Point mutations in a nanobody against a Blautia DUF5348 domain-containing protein

Target sequence: MRNRREGILVCDTVNQGYDIRFGLEEYYGSLHCGSHFEVRVKGKWIPVRLELDLPDRWYLVGLSHVELNGLQARI

Starting nanobody (VHH, 115 residues): QVQLVESGGGLVQAGGSLRLSCAASGFTGPILIMAWYRQAPGKEREWVAAINVEKGTTKYADSVKGRFTISRDNAKNTVYLQMNSLKPEDTAVYYCYVRSNGVYWGQGTQVTVSA

Computed backbone of the complex, before any changes:
Amino acid sequence: MRNRREGILVCDTVNQGYDIRFGLEEYYGSLHCGSHFEVRVKGKWIPVRLELDLPDRWYLVGLSHVELNGLQARI
Amino acid sequence: QVQLVESGGGLVQAGGSLRLSCAASGFTGPILIMAWYRQAPGKEREWVAAINVEKGTTKYADSVKGRFTISRDNAKNTVYLQMNSLKPEDTAVYYCYVRSNGVYWGQGTQVTVSA
Repeated sequence: MRNRREGILVCDTVNQGYDIRFGLEEYYGSLHCGSHFEVRVKGKWIPVRLELDLPDRWYLVGLSHVELNGLQARI
Repeated sequence: QVQLVESGGGLVQAGGSLRLSCAASGFTGPILIMAWYRQAPGKEREWVAAINVEKGTTKYADSVKGRFTISRDNAKNTVYLQMNSLKPEDTAVYYCYVRSNGVYWGQGTQVTVSA
């Protein structure tokens, strides 16, 4: 049984990457290309993988979504 | 400390060629994407070419397809831009760009193409 912690997928404007925010000052740590986690879409948890496309665009394999910032996530 | 050092810029006549280099050093994380951007006076910086380090795939802006080739030397963490059939509208400062855990920019190298 996996213990996954819920948070919000957030853009790190300094590094132009992504992290998961768990609370006021609590973060998972910068996500990497190839990171696996789940995001919540219409009440269901969907497994995704964070990837880069050229020239430098983050996207999620497993979900067609334009806006990553603000997705409910668990890891 | 991370350093990106561009070289190879200069003055060339239209129809000529230049080869830009960018040597990357000091990275503690993996280098994921290497790319070139350019900025002409009074214009916004625009993407020119990119290479995915792991996959080796490349992508080009429409304005340079067929004329420019991006490549890299895996052993040296150096990316190149071979620029052929240069036109006056290619005149710009060219910037090296690296995506690792964050993004990094070089200081730029001037390319001037005379008619």

The site on the target comprised strand residues Gln16, Gly17, Leu52, Asp53 and Trp58, and loop residues Asn15, His32, Cys33, Leu54, Pro55 and Asp56. It offered a hydrophobic stretch at Leu52, Leu54 and Pro55, alongside acidic Asp56 and polar Asn15 and Gln16. Residues are numbered sequentially along each chain, not by an antibody scheme. Every structure and every effect on binding described here was computed, not measured. Each mutant was built from the working design, the best one up to that point, and compared with it.

Mutant 1. Isoleucine went in place of the binder's Arg99, in CDR3. The arginine had hydrogen-bonded to the target backbone at Asn15 and Gln16, formed a salt bridge with Asp56, and lain against Gln16, Leu52, Asp56 and Trp58. Once isoleucine was introduced, the nanobody became a far weaker binder in the prediction, with no reliable placement on the target. A short hydrocarbon side chain can supply neither charge nor hydrogen bonds, which probably explained the loss.

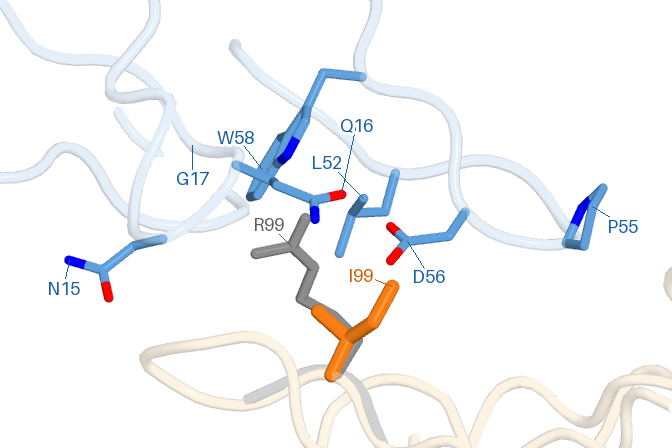
Isoleucine in place of Arg99, laid onto the earlier design's pose near target Asn15, Gln16, Asp56 and Trp58, with the old side chain gray, the new one orange and target residues blue. Throughout, dashed lines are the polar contacts of just the one model drawn; a bond that most other predictions lack is treated as absent in the text.

Mutant 2. Tyrosine went in place of Val103, a CDR3 residue that had rested against the target's Gln16. Set against the working design, this mutant was predicted to bind far more weakly. Its position on the target was uncertain, leaving no contacts to interpret. The ring may have been too large for the space valine filled.

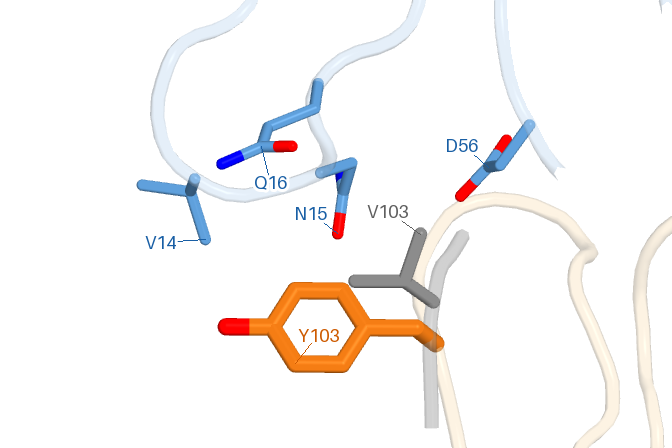
Tyrosine in place of Val103, near target Asn15, Gln16 and Asp56.

Mutant 3. Arginine went in place of Tyr97 in CDR3, which had touched and hydrogen-bonded to the target's Asp56. The mutation counted as an upgrade to predicted binding, and this became the working design. Arg97 stayed against Asp56, now in a salt bridge, and also hydrogen-bonded to Gln16. The binder's Ile33 and Arg99 no longer pressed against Asp56, though Arg99 kept its salt bridge. A second positive charge at the carboxylate, together with the link to Gln16, likely outweighed the lost packing.

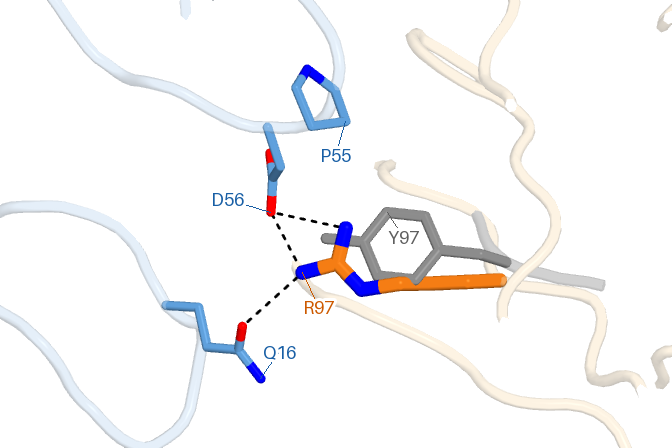
Arginine in place of Tyr97, with target Gln16, Pro55 and Asp56.

Mutant 4. Tryptophan went in place of Ile51 in CDR2, which had only grazed the target's Leu54. With tryptophan introduced, the nanobody became a weaker binder in the model. The ring came no more into contact with Leu54 than isoleucine had, and the binder's Ile33 lost Pro55. This position usually faces into the nanobody core, so the extra bulk may have disturbed the neighboring loops.

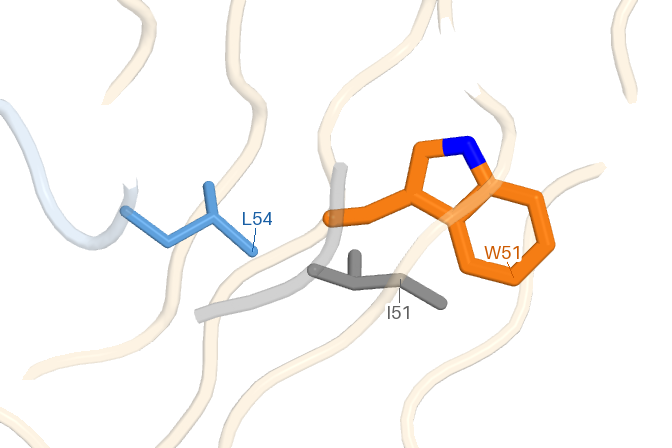
Tryptophan in place of Ile51, with target Leu54.

Mutant 5. Leucine went in place of Arg99, which in the working design bonded to the target's Asn15 and Gln16 backbone, paired with Asp56 and lay against Leu52 and Trp58. Compared with that design, the mutant was expected to bind far more weakly, and no dependable complex emerged. Leucine could in principle suit Leu52 and Trp58, but presumably left the polar partners unsatisfied.

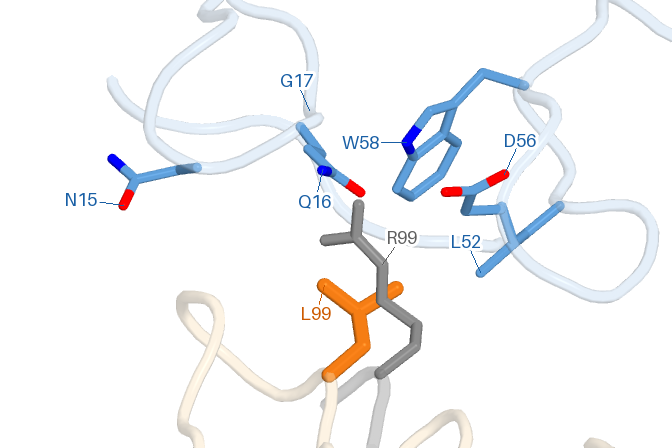
Leucine in place of Arg99, near target Gln16, Leu52, Asp56 and Trp58.

Mutant 6. Lysine went in place of Arg99, the residue linking the target's Asp56 to the Asn15 and Gln16 backbone. This was a large downgrade to computed binding. Lys99 kept the salt bridge and the Gln16 bond and touched Leu52, Asp56 and Trp58, but missed Asn15. Elsewhere, the binder's Lys55 paired with target Glu51, its Lys59 bonded to the Leu54 backbone, and its Ile33 lost Pro55. Charge alone was evidently insufficient: arginine's broad, flat guanidinium group can probably span partners that a single amine cannot.

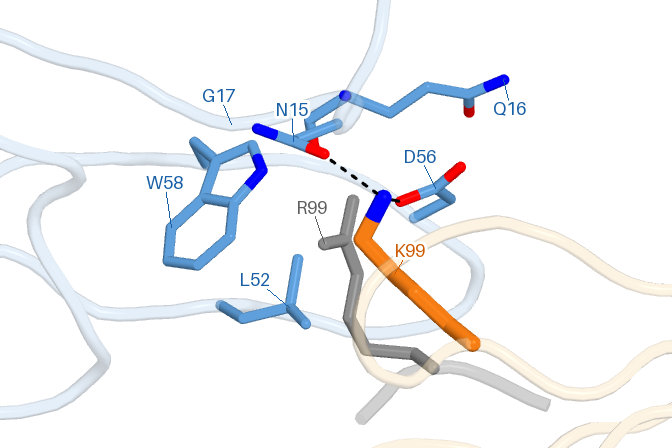
Lysine in place of Arg99, with target Asn15, Gln16, Asp56 and Trp58.

Mutant 7. Asparagine went in place of Arg97, which had paired with the target's Asp56 and hydrogen-bonded to Gln16. Once it was introduced, the nanobody was predicted to be a much weaker binder and could not be positioned with confidence. Asparagine is neutral and was probably too short to reach both partners.

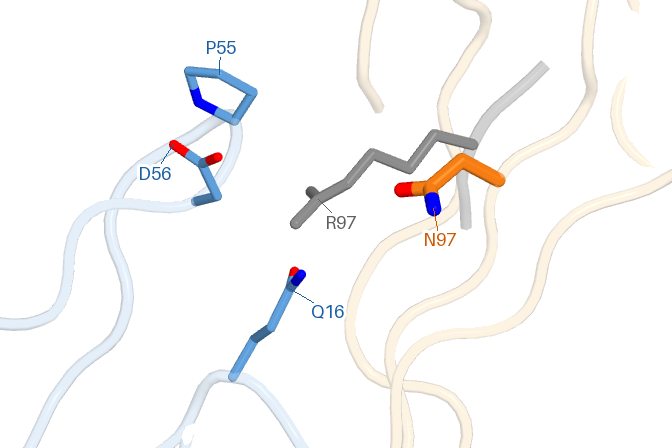
Asparagine in place of Arg97, near target Gln16, Pro55 and Asp56.

Mutant 8. Glutamate went in place of Ile33 in CDR1, which had sat against the target's Leu52, Leu54 and Pro55. Relative to the working design, the mutant bound far more weakly in the prediction, and its pose was unresolved. A carboxylate would be costly to bury on this hydrophobic stretch, and nearby Asp53 and Asp56 may also have repelled it.

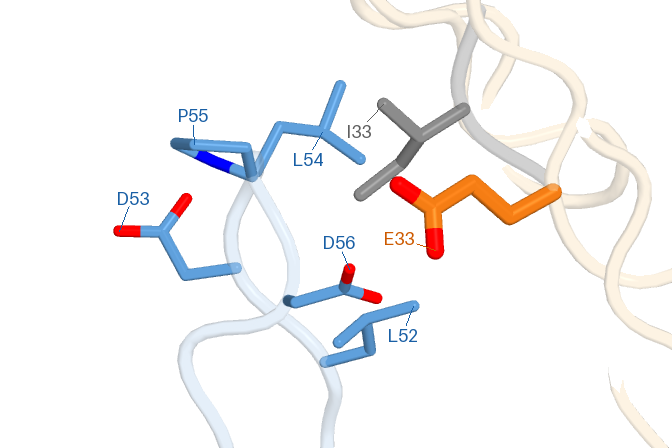
Glutamate in place of Ile33, near target Leu52, Asp53, Leu54, Pro55 and Asp56.

Mutant 9. Tyrosine went in place of Arg99, with its backbone hydrogen bonds and its salt bridge to the target's Asp56. The mutation amounted to a severe downgrade in modelled binding, and no trustworthy binding arrangement was found. Tyrosine can donate a hydrogen bond, but its rigid, uncharged ring seemed unable to reproduce arginine's network.

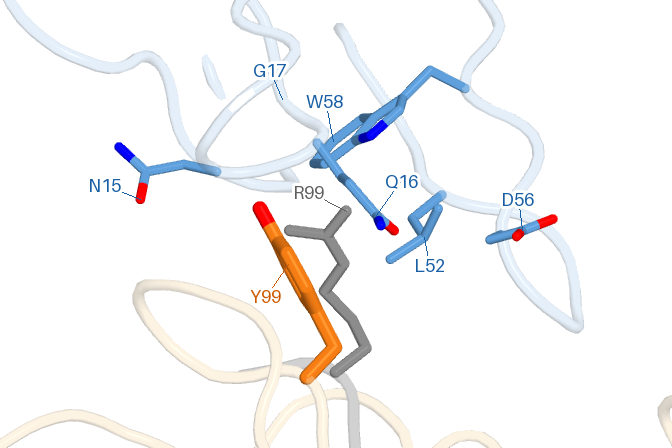
Tyrosine in place of Arg99, near target Asn15, Gln16, Asp56 and Trp58.

Mutant 10. Arginine went in place of Ile33, the CDR1 contact to the target's Leu52, Leu54 and Pro55. With arginine there, the nanobody became a far weaker predicted binder. Arg33 touched Leu52 and bonded to its backbone but gave up Leu54 and Pro55, while the binder's Arg99 again pressed against Asp56. Both charges had now fared badly here, suggesting that nonpolar coverage mattered more than an added hydrogen bond.

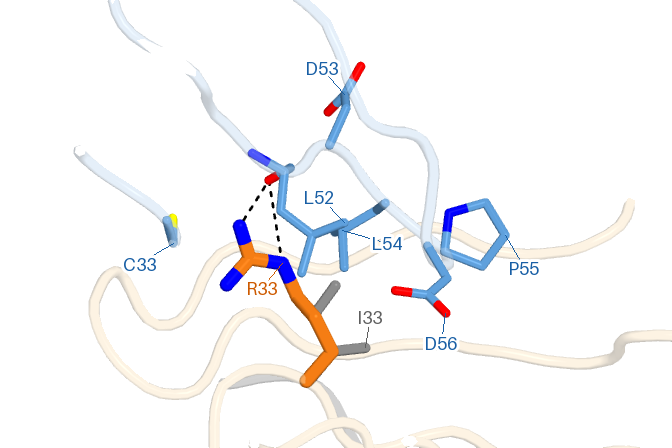
Arginine in place of Ile33, with target Leu52, Leu54 and Pro55.

Mutant 11. Phenylalanine went in place of Arg99, which had lain along the target's Leu52 and Trp58 while making its polar bonds. Beside the working design, the mutant was computed to bind much more weakly, and its placement was unreliable. Any aromatic contact with Trp58 apparently could not replace the salt bridge and backbone bonds.

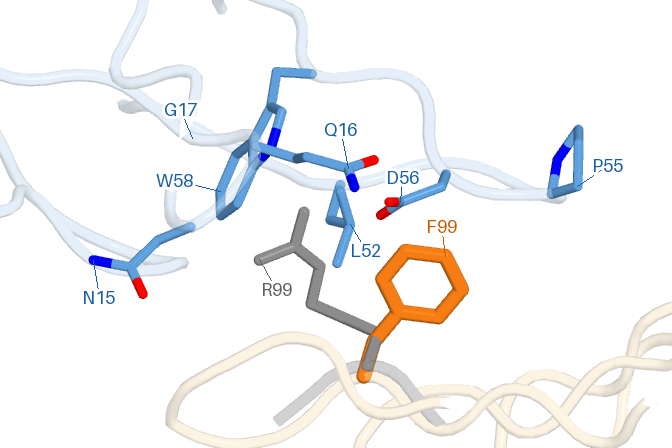
Phenylalanine in place of Arg99, laid onto the earlier design's pose near target Leu52, Asp56 and Trp58.

Mutant 12. Asparagine went in place of Val103, the nonpolar neighbor of the target's Gln16. It proved a large downgrade to predicted binding. Asn103 hydrogen-bonded to Gln16, and the binder's Lys59 bonded to the Leu54 backbone. However, Arg97 lost its own bond to Gln16, Arg99 lost Leu52, and Ile33 lost Pro55. The new amide may have competed for Gln16 and unsettled an arrangement that valine had supported.

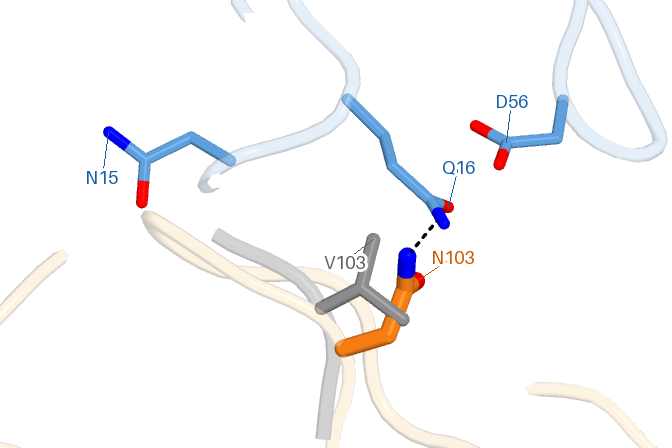
Asparagine in place of Val103, with target Asn15, Gln16 and Asp56.

Mutant 13. Tyrosine went in place of Asn52 in CDR2, which had made only marginal contact with the target's Leu54. Once tyrosine was introduced, the nanobody was predicted to be neither a tighter nor a weaker binder, and the mutation was not kept. Tyr52 settled against Leu54 and hydrogen-bonded to the backbone of target Leu52. The position had room for a ring, but the contacts did not explain why it brought no gain.

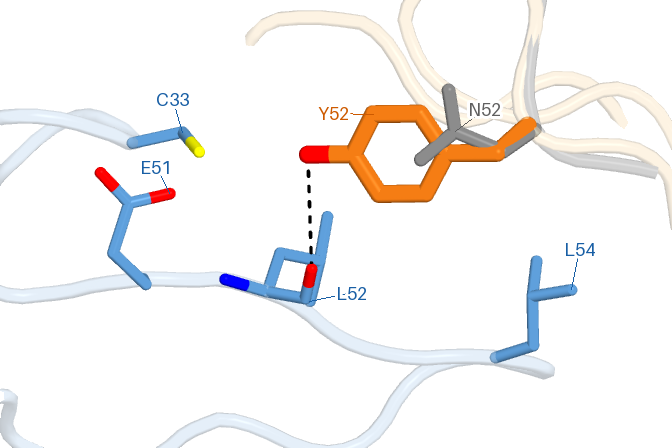
Tyrosine in place of Asn52, with target Glu51, Leu52 and Leu54.

Mutant 14. Valine went in place of Ile33, which had covered the target's Leu52, Leu54 and Pro55. Against the working design, the mutant was modelled as binding more weakly. Val33 retained both leucines but not Pro55, and the binder's Lys59 gained a bond to the Leu54 backbone. The penalty was milder than with either charged residue, consistent with suitable chemistry in a side chain one carbon too small.

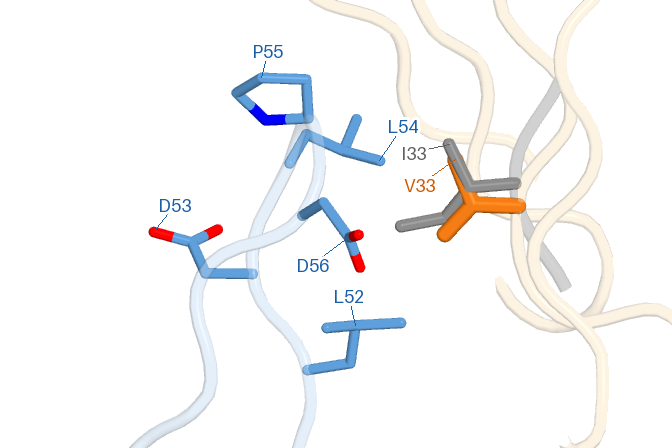
Valine in place of Ile33, with target Leu52, Leu54 and Pro55.

Mutant 15. Serine went in place of Val103, which had leaned on the target's Gln16. This was a major downgrade to expected binding. Ser103 scarcely reached Gln16, and the binder's Ile33 lost Pro55. Taken with tyrosine and asparagine, the result suggested that both valine's compact, branched shape and its nonpolar character mattered.

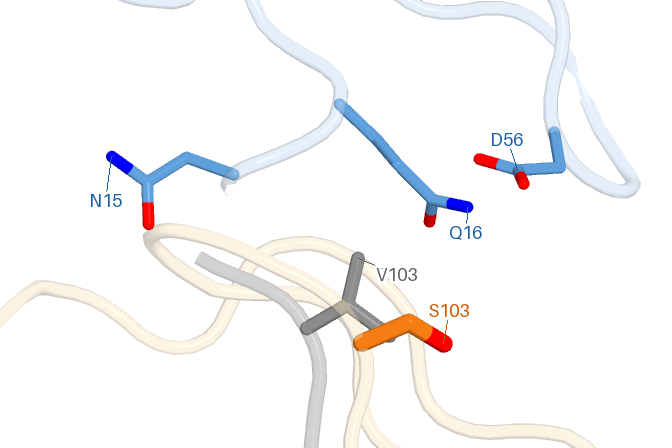
Serine in place of Val103, with target Asn15, Gln16 and Asp56.

Mutant 16. Glutamine went in place of Arg97, the partner of the target's Gln16 and Asp56. After this mutation the nanobody became a far weaker binder by prediction, without a credible pose. Glutamine is longer than asparagine but did no recognizable good. Neutral tyrosine had held a pose here in the starting design, so the amides probably lacked reach or bulk as well as charge.

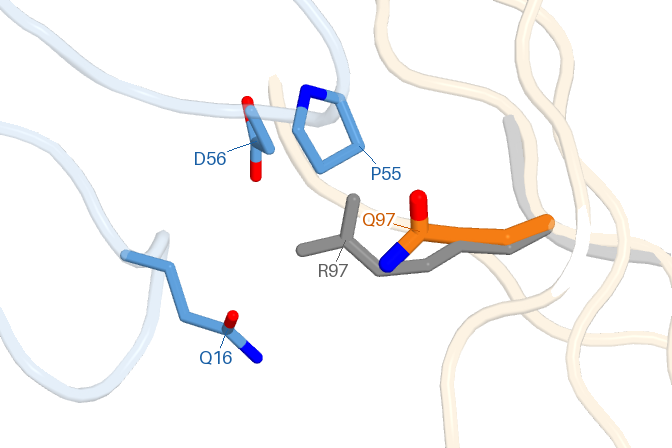
Glutamine in place of Arg97, laid onto the earlier design's pose near target Gln16, Pro55 and Asp56.

Mutant 17. Isoleucine went in place of Leu32 in CDR1, which had touched the target's Leu52. Compared with the working design, the mutant was predicted to bind more tightly, and it took over that role, carrying Arg97 with it. Ile32 kept Leu52 and also reached the target's Cys33. Moving the branch point nearer the backbone probably fitted the same amount of hydrocarbon better to this surface.

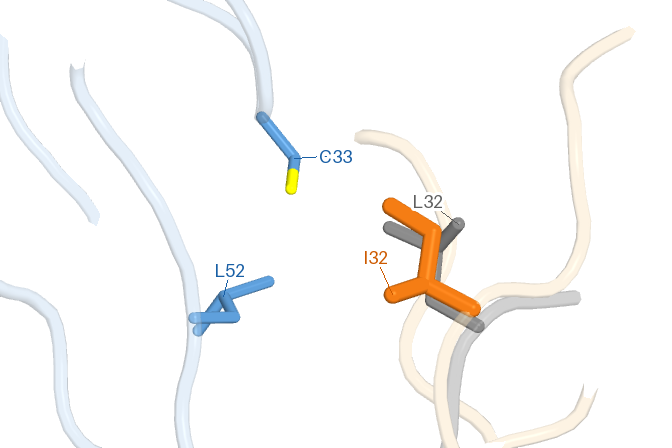
Isoleucine in place of Leu32, with target Cys33 and Leu52.

Mutant 18. Glycine went in place of Arg99, which still contacted the target's Asn15, Gln16, Leu52, Asp56 and Trp58. The mutation was a steep downgrade to predicted binding, and the complex could not be modelled with confidence. Removing the side chain eliminated its polar bonds and packing together, and may also have loosened CDR3.

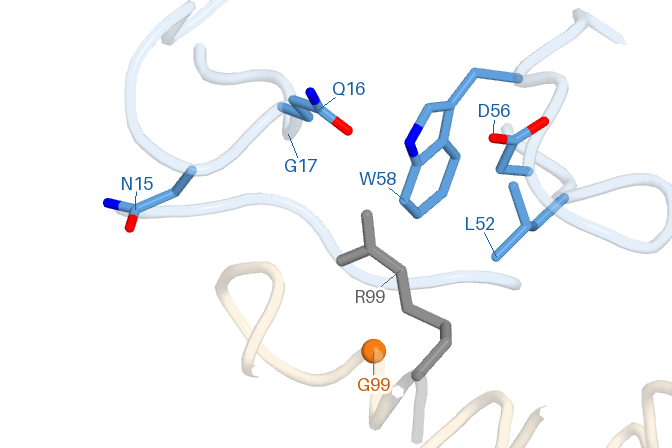
Glycine in place of Arg99, near target Asn15, Gln16, Leu52, Asp56 and Trp58.

The best design overall was mutant 17, with arginine in place of Tyr97 and isoleucine in place of Leu32. It was predicted to bind far better than the starting nanobody, although confidence in its interface was only moderate.

Final sequence: QVQLVESGGGLVQAGGSLRLSCAASGFTGPIIIMAWYRQAPGKEREWVAAINVEKGTTKYADSVKGRFTISRDNAKNTVYLQMNSLKPEDTAVYYCRVRSNGVYWGQGTQVTVSA

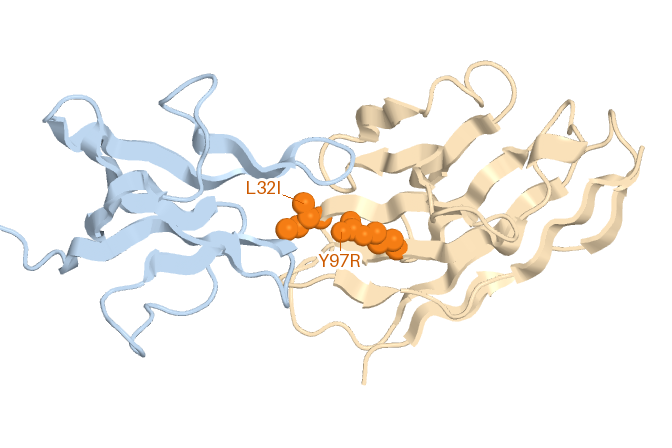
The whole final complex, with the target pale blue, the binder pale orange and the side chains that differ from the start as orange spheres.

For this target, the predictions favored arginine at binder positions 97 and 99, both paired with the target's Asp56. Arg97 also bonded to Gln16, while Arg99 held the Asn15 and Gln16 backbone and lay against Leu52 and Trp58. Every replacement tried at 99, even lysine, was far worse, as were the neutral amides at 97. Beside them, position 103 did best with a compact, nonpolar valine against Gln16.

On the hydrophobic side, the predictions favored isoleucine at binder positions 32 and 33. In the final model, Ile32 met the target's Cys33 and Leu52, while Ile33's packing had narrowed to Leu54. The binder's Trp47, Ala50 and Lys59 added cover over Leu54 and Pro55, and its Asn101 hydrogen-bonded to target His32, but none of these was varied.

The predictions argued against charge or a smaller side chain at 33, polar or bulky residues at 103, and tryptophan at 51. They also gave little reason to chase extra hydrogen bonds: new ones at 33 and 103 came with the loss of existing contacts and much weaker predicted binding, and the one at 52 brought no benefit.